A tryptophan, the second of an adjacent pair in a helix, marked the site examined on the target, an MGMT family protein from Kribbella. The site also took in a glutamate-rich N-terminal helix and the C-terminal loop. The binder was an antibody Fv, with heavy (HC) and light (LC) chains each numbered sequentially. All structures and outcomes came from computational prediction and may differ from real binding.

Target sequence: MDREEYVEAVLVAVESIPAGRVATYGDIAEYVGQGGPRQVGAVMREYGGAVGWWRVIRASGIPADEVLDQQIQLLRGDGIRVTNGKVNLREVRWNPEEQL

Starting Fv: VH: QVQLQQSDAELVKPGASVKISCKASGYTFILFNMHWAKQKPEQGLEWIGYIRPKYGDAKYNEKFKGKATLTADKSSSTAYMQLNSLTSEDSAVYFCKRSGWSHWGQGTTLTVSS VL: DIQMTQSPASLSVSVGETVTITCRASENINNNLAWYQQKQGKSPQLLVYAADELKDGVPSRFSGSGSGTQYSLKINSLQSEDFGSYYCQHDYNLPYTFGGGTRLEIK

Backbone model:
């Protein structure tokens, strides 16, 4: 797909994450079926402010090294438990095939 | 380049059902949700629901559960909305709309008349 | 459900004036708000997404602003082609409700 469509597809995928769930960058890449976690990260750096960007995290469950209090506060506002700077992916990982 | 072509206007009797189509072109159909909206002349816009063509599942505004059924055919890149048990309150223009940087179909006028 | 209260319901103004339309959400929607323009007999067209991001090709006289529960669409130096109806819609959670609309008419 061309770049404009790819950006839109990534943003639509991120918008599809319900409150109370998170996805990894790799989960978004798998959903779109093109590109990898780094390409998703590039879209999120440029356009992520337009969508629920805080719902996309690293596979480690850690938002970032200098984790912005903002992302943790937004995750907690969604009802997600964040303990020692980590999200428990087993509890809250988005499964797009699950009908919510 | 993105195009959403809806089926023609319908004139139907109360109690009937109708199926409105929305044929998509110019993008990867399964990667975008298809929304539907209702507009009566003096009541503005109401969101009906969306379908995810990739998975075939739909979400509905509670107001339209039982009234509307959303489906999609991946092979023809076409979304459908069926409206059941029609009454005069269902007379409206119905739009399909793709997710993302929003593209709308041209609208399908439904007139329910006895 | 999140209710969107849009005001004013109608507005009679002259070309060249500045117009502000507001939407209040019953809950915080985290800038998950779009503005649409609809000309009579046509489908709605996206103007602004994410509260303040202008869609490509939309004239710069349009701008969106706001956060939390309070949002605005501003039209500077109104042109004759800007008359029509305007709607806000949130997409924060289901259902994705619209505001009641604003009819913008020539004075």
């Amino acid at each position: 797909m061309d770049r404009e469509e790819y950006v839109e597809a990534v943003l639509v995928a991120v918008e599809s994450i319900p409150a109370g769930r998170v996805a990894t960058y790799g989960d978004i890449a798998e959903y779109v079926g093109q590109g990898g976690p780094r390409q998703v990260g590039a879209v999120m750096r440029e356009y992520g402010g337009a969508v629920g960007w805080w719902r996309v995290i690293r596979a480690s469950g850690i938002p970032a090294d200098e984790v912005l209090d903002q992302q943790i506060q937004l995750l907690r506002g969604d009802g997600i438990r964040v303990t020692n700077g980590k999200v428990n992916l087993r509890e809250v990982r988005w499964n797009p095939e699950e009908q919510l | 380049q993105v195009q959403l072509q809806q089926s023609d206007a319908e004139l139907v009797k109360p109690g009937a059902s109708v199926k409105i189509s929305c044929k998509a072109s110019g993008y990867t159909f399964i990667l975008f949700n298809m929304h539907w909206a209702k507009q009566k002349p003096e009541q503005g816009l109401e969101w009906i629901g969306y379908i995810r063509p990739k998975y075939g599942d739909a979400k509905y505004n509670e107001k339209f559960k039982g009234k509307a059924t959303l489906t999609a055919d991946k092979s023809s890149s076409t979304a459908y909305m069926q409206l059941n048990s029609l009454t005069s309150e269902d007379s409206a223009v119905y739009f399909c709309k793709r997710s993302g940087w929003s593209h709308w179909g041209q609208g399908t006028t439904l007139t329910v008349s006895s | 459900d999140i209710q969107m209260t849009q005001s004013p319901a109608s507005l009679s103004v002259s070309v060249g004036e500045t117009v502000t339309i507001t939407c209040r959400a019953s809950e915080n929607i985290n800038n998950n708000l779009a503005w649409y323009q609809q000309k009579q007999g046509k489908s709605p067209q996206l103007l602004v997404y994410a509260a303040d991001e202008l869609k490509d090709g939309v004239p710069s006289r349009f701008s969106g602003s706001g956060s939390g529960t309070q949002y605005s669409l501003k039209i500077n130096s109104l042109q004759s082609e800007d008359f029509g109806s305007y709607y806000c819609q949130h997409d924060y959670n289901l259902p994705y409700t619209f505001g009641g609309g604003t009819r913008l008419e020539i004075k």

Each variant was compared with the reference, the best design up to that point.

When HC T28N was introduced, the predicted complex was tighter. In CDR-H1, threonine had hydrogen-bonded to target E5 through backbone and side chain, whereas asparagine kept only the backbone bond. New contacts appeared elsewhere: HC N33 bonded to target S16, HC K54 packed against target Y31, and HC W101 reached target V7. The benefit may have come from this resettling. The variant became the reference.

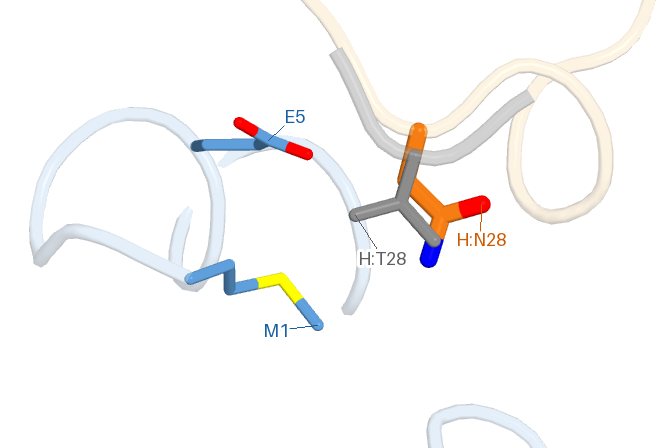
HC T28N beside target M1 and E5, with the old side chain gray, the new one orange and target residues blue. These views use one predicted model apiece and draw its polar contacts as dashes; only those that persist from model to model count as bonds in the text.

HC W101Y was assessed, and the predicted verdict was strongly detrimental. This CDR-H3 tryptophan had lain against target E4, V7, E8 and Y47, its backbone bonded to E8. With tyrosine, no reliable binding mode emerged. In this background, the smaller ring may have covered the patch too poorly.

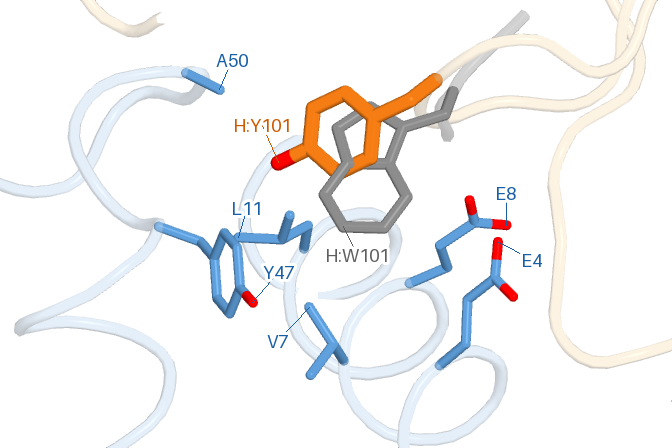
HC W101Y with target E4, V7, E8, L11, Y47 and A50.

Versus the reference, LC Y92K was predicted to be about an equally good binder. The CDR-L3 tyrosine had rested on target W54. Lysine did likewise, as its long aliphatic stem allows, and added a backbone hydrogen bond to target R55. That bond brought no evident advantage, and the mutation was not retained.

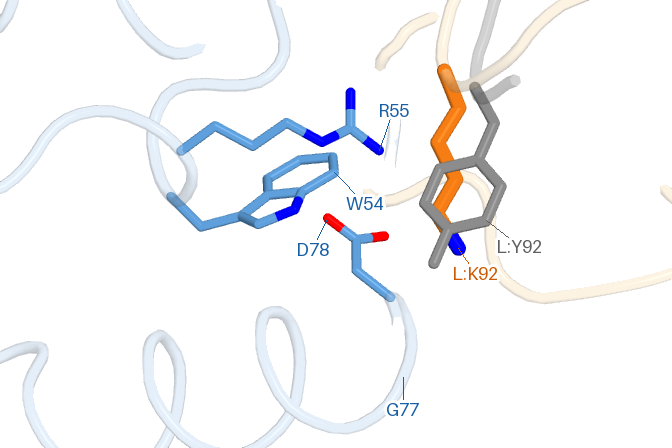
LC Y92K with target W54, R55, G77 and D78.

HC K54N/W101D with LC Y92L was predicted to render the binder far less potent. In CDR-H2, HC K54 had packed against target Y31 and bonded to its backbone, a reach that asparagine might lack. Aspartate at HC 101 put a negative charge where tryptophan had met target E4 and E8, while leucine replaced the LC ring on target W54. The complex could not be modeled with confidence, and the individual effects were inseparable.

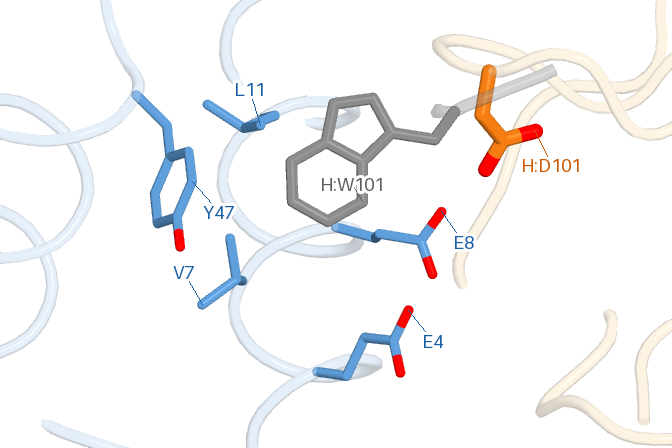
HC W101D, overlaid on the earlier design's pose, with target E4, V7, E8, L11 and Y47.

Swapping in HC Y55N/W101S with LC Y92G left a much weaker binder in the prediction. Three aromatic side chains were removed: HC Y55 of CDR-H2 from target Y31, P96 and E97, HC W101 from the patch around target E8, and LC Y92 from target W54. No dependable pose remained, plausibly because the small replacements offered too little packing surface.

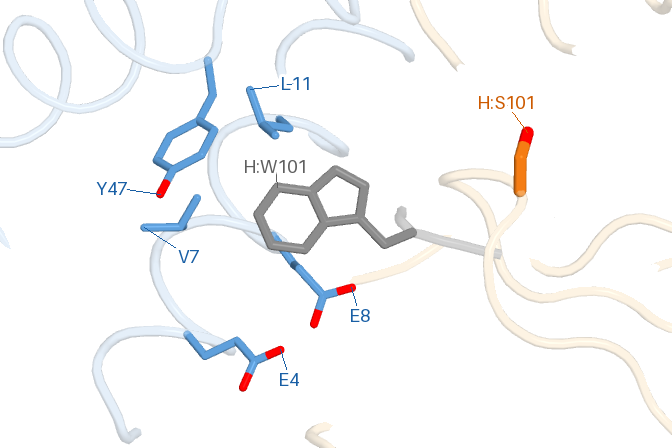
HC W101S, overlaid on the earlier design's pose, with target E4, V7, E8, L11 and Y47.

HC Y27M/G100H with LC N93Y was modeled and appeared to impair binding severely. HC Y27 in CDR-H1 had only grazed target E5, and HC G100 in CDR-H3 had lightly contacted target E8, V12 and E15. LC N93 in CDR-L3 had hydrogen-bonded to target R55. The variant's placement was uncertain. Histidine may have crowded the helix where glycine fitted, or tyrosine may have forfeited the bond to R55.

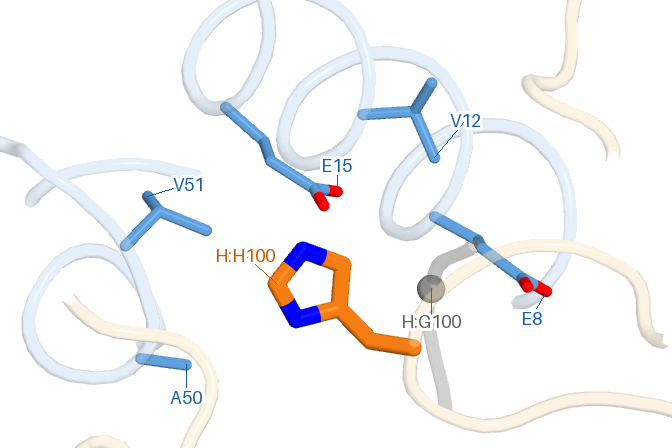
HC G100H with target E8, V12, E15, A50 and V51.

When HC N28T/W101Y and LC D91N were introduced, the computed complex was tighter. The restored HC T28 regained its side-chain bond to target E5. HC Y101 gave up the tryptophan's contacts, instead packing against target A50 and bonding to its backbone. In CDR-L3, LC D91 had sat near the like-charged target E15. Neutral asparagine hydrogen-bonded to both E15 and the target A50 backbone, and LC Y96 also packed against E15.

Relief of charge repulsion was a plausible explanation, although LC D91N was never tested alone. HC W101Y had fared badly by itself, so its effect evidently depended on the accompanying mutations. All three changes were carried forward.

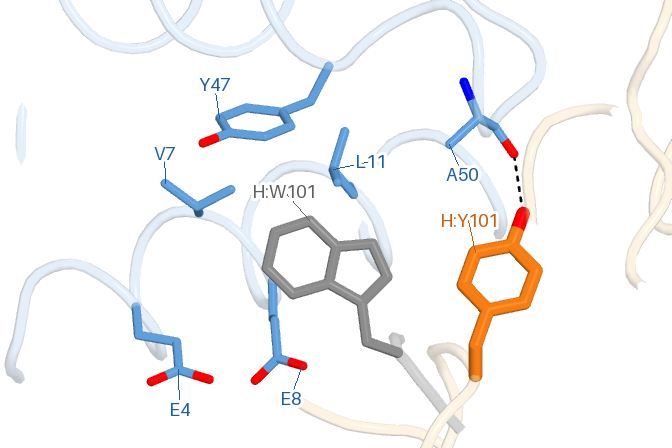
HC W101Y with target E4, V7, E8, L11, Y47 and A50.

LC D52T/Y92K was evaluated, and the predicted verdict was beneficial. Neither residue at LC 52, in CDR-L2, made a persistent target contact. LC K92 preserved the packing on target W54 and the backbone bond to target R55, which tyrosine also made in this reference. Elsewhere, HC L31 gained target A9, while HC Y101 exchanged its bond to target A50 for packing and a backbone bond with target E8. LC N32 lost contact with target W54, and LC Y49 with target A50.

The contacts at the mutated positions did not explain the gain. LC Y92K had been neutral in an earlier background, but neither mutation was isolated in this one. The pair entered the reference.

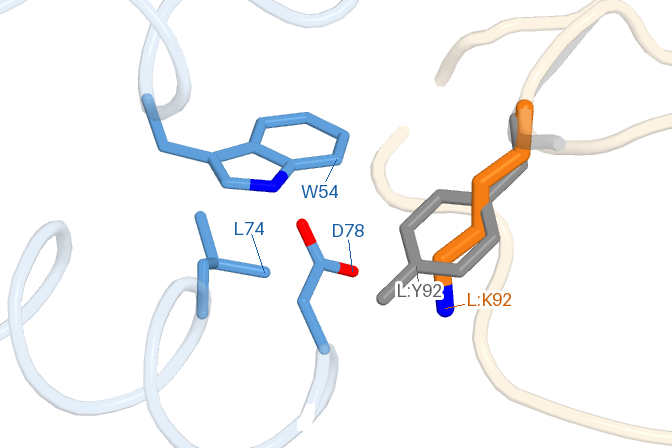
LC Y92K with target W54, L74 and D78.

Versus the reference, HC R98E was predicted to be by far the weaker binder. The CDR-H3 arginine had formed a salt bridge with target E8, and the variant had no credible pose. Charge reversal presumably turned an attraction into a repulsion against this acidic helix.

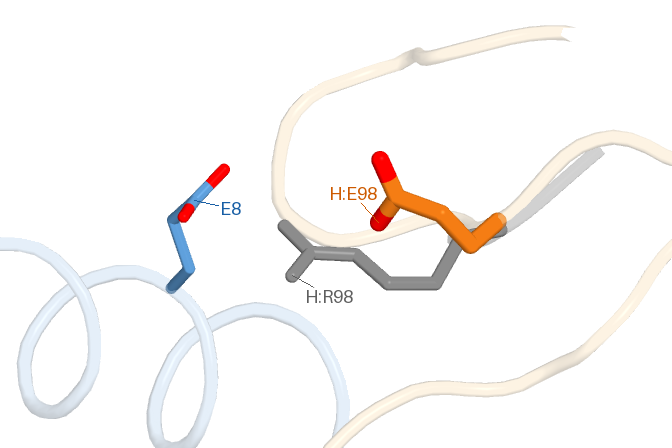
HC R98E, overlaid on the earlier design's pose, with target E8.

HC F32W/K54N was expected to make the binder much less potent. HC F32 in CDR-H1 had nestled against target E5, E8, A9 and V12, while HC K54 had engaged target Y31. No well-defined complex was obtained. The indole may have been too large for the helix face, the asparagine too short for Y31, or both.

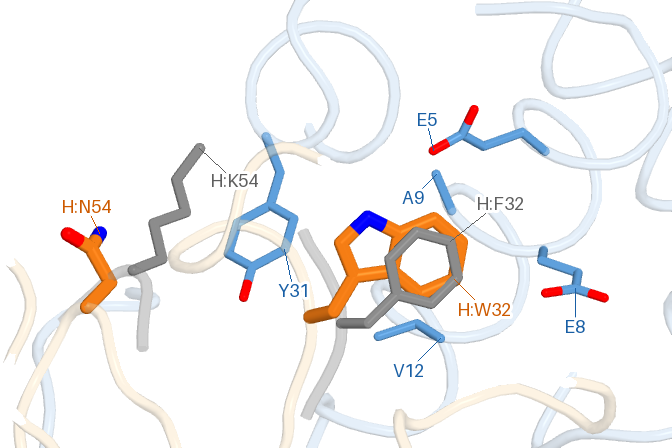
HC F32W/K54N with target E5, E8, A9, V12 and Y31.

Swapping in HC D57S with LC N31H gave a far weaker predicted binder. Before and after mutation, HC 57 in CDR-H2 only brushed target Q99, and LC 31 in CDR-L1 only brushed target G49. HC K54 lost its packing on target Y31, while LC Y49 and Y96 gained packing on target A50 and E15, respectively. These modest shifts did not account for so large a decline.

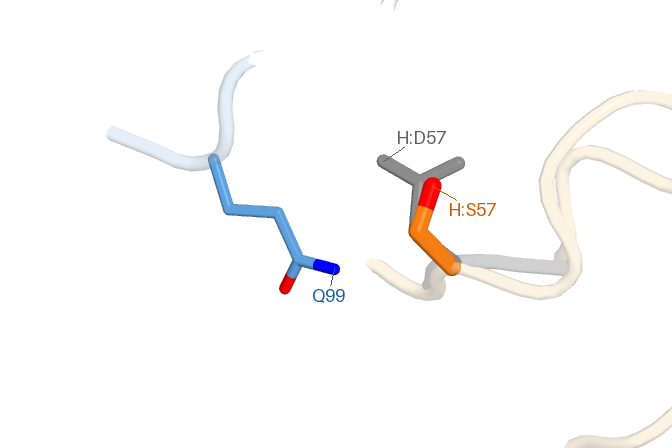
HC D57S with target Q99.

HC L31I with LC A50V was modeled and appeared to impair binding greatly. The CDR-H1 leucine had fitted among target M1, A9 and V32, and the CDR-L2 alanine had lain against target A50. The variant could not be placed reliably. Both mutations preserved hydrophobicity but introduced β-branching, which one or both of these close contacts may not have accommodated.

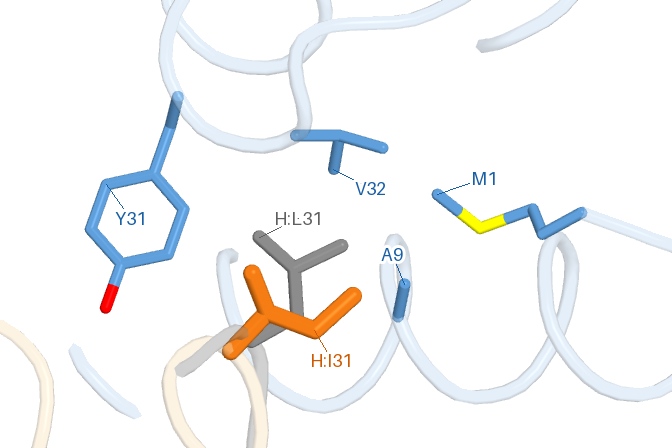
HC L31I with target M1, A9, Y31 and V32.

When HC R52I was introduced, the predicted complex was far weaker. This CDR-H2 arginine had hydrogen-bonded to the backbone of target P96 in the C-terminal loop. Isoleucine has neither the length nor a side-chain donor for that bond, which may explain why no trustworthy pose was found.

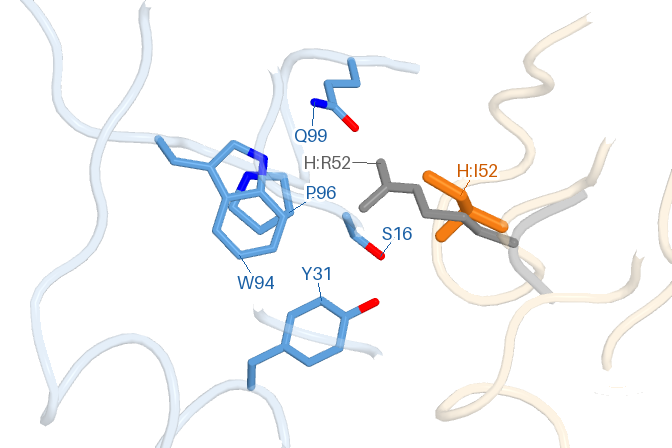
HC R52I with target S16, Y31, W94, P96 and Q99.

HC N33D was assessed, and the computed verdict was strongly detrimental. The CDR-H1 asparagine had hydrogen-bonded to target S16; with aspartate, the binding mode was unresolved. Although similar in shape, aspartate lacks the amide donor and brings a negative charge to an already acidic helix, and either difference could have mattered.

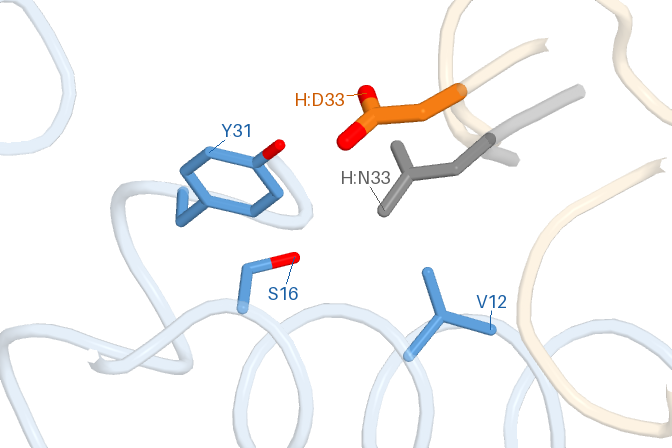
HC N33D with target V12, S16 and Y31.

Versus the reference, HC F32W/R98Y/S99L was predicted to be a much weaker binder. HC W32 retained target E8 and V12 but lost E5 and A9. HC Y98 made only glancing contact with target E8 in place of the salt bridge. In CDR-H3, HC S99 had packed against target V12, and leucine extended this to E15. The pose shifted, separating HC L31 from target A9 and V32, and LC N30 from target W54. Added bulk and lost charge pairing may both have contributed.

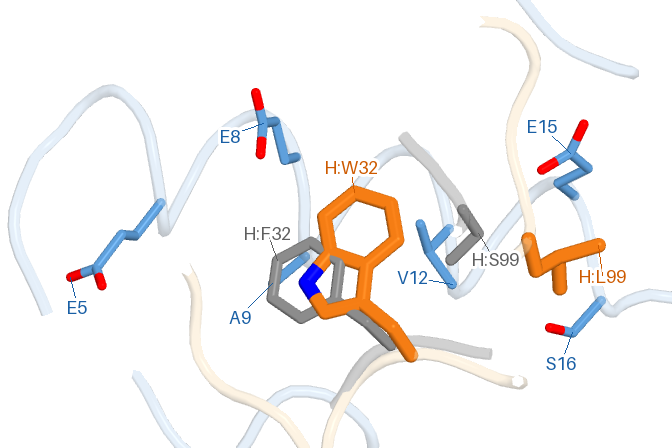
HC F32W/S99L with target E5, E8, A9, V12, E15 and S16.

HC T28L with LC Y96F was predicted to render the binder far less potent. HC L28 packed against target M1 and kept the backbone bond to target E5, but lost the side-chain bond. In CDR-L3, phenylalanine packed against target E15, which tyrosine had only skimmed. Meanwhile, HC L31 lost target A9, HC K54 its packing on target Y31, and HC Y101 its backbone bond to target E8. Since asparagine had been tolerated at HC 28, these wider losses seemed a likelier cause than the missing threonine bond alone.

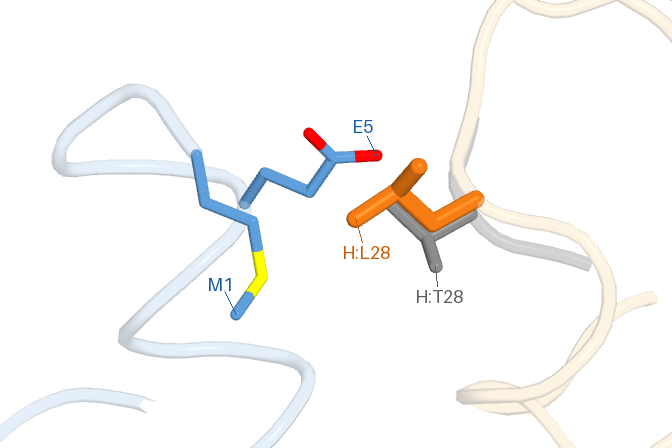
HC T28L with target M1 and E5.

The best design overall differed from the start by HC W101Y and LC D52T/D91N/Y92K. It was predicted to bind far better than the starting Fv, with a confidently modeled interface.

Final Fv: VH: QVQLQQSDAELVKPGASVKISCKASGYTFILFNMHWAKQKPEQGLEWIGYIRPKYGDAKYNEKFKGKATLTADKSSSTAYMQLNSLTSEDSAVYFCKRSGYSHWGQGTTLTVSS VL: DIQMTQSPASLSVSVGETVTITCRASENINNNLAWYQQKQGKSPQLLVYAATELKDGVPSRFSGSGSGTQYSLKINSLQSEDFGSYYCQHNKNLPYTFGGGTRLEIK

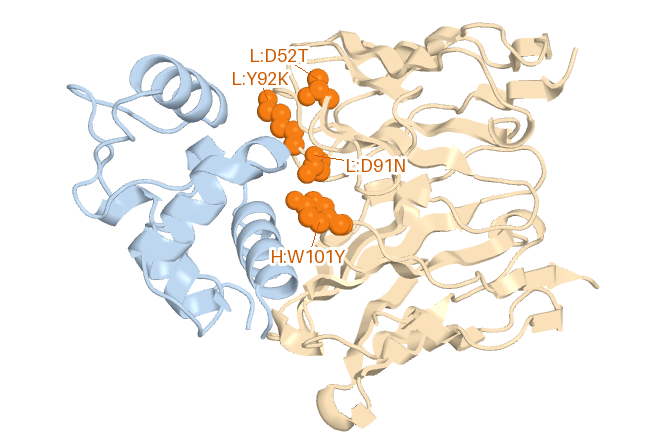
The final complex, with the target pale blue, the binder pale orange and side chains differing from the start shown as orange spheres.

Taken together, the predictions favored a binder matched to the target's acidic helix, with a positive HC R98 opposite target E8 and neutral amides at HC 33 and LC 91 for target S16 and E15. HC L31 and F32 supplied hydrophobic packing, beside a small polar residue at HC 28. HC 101 suited an aromatic residue, tryptophan or tyrosine depending on context. Long donors at HC 52 and 54 reached the backbones of target P96 and Y31, with HC Y55 packed against both. At target W54, either tyrosine or lysine served at LC 92, while LC N93 bonded to target R55.

The predictions most clearly disfavored acidic residues at HC 33 and 98 and isoleucine at HC 52. On less direct evidence from combined mutations, they also argued against added bulk or branching at close contacts (HC 31, 32, 99 and 100, and LC 50) and against replacing the interface aromatics with small residues.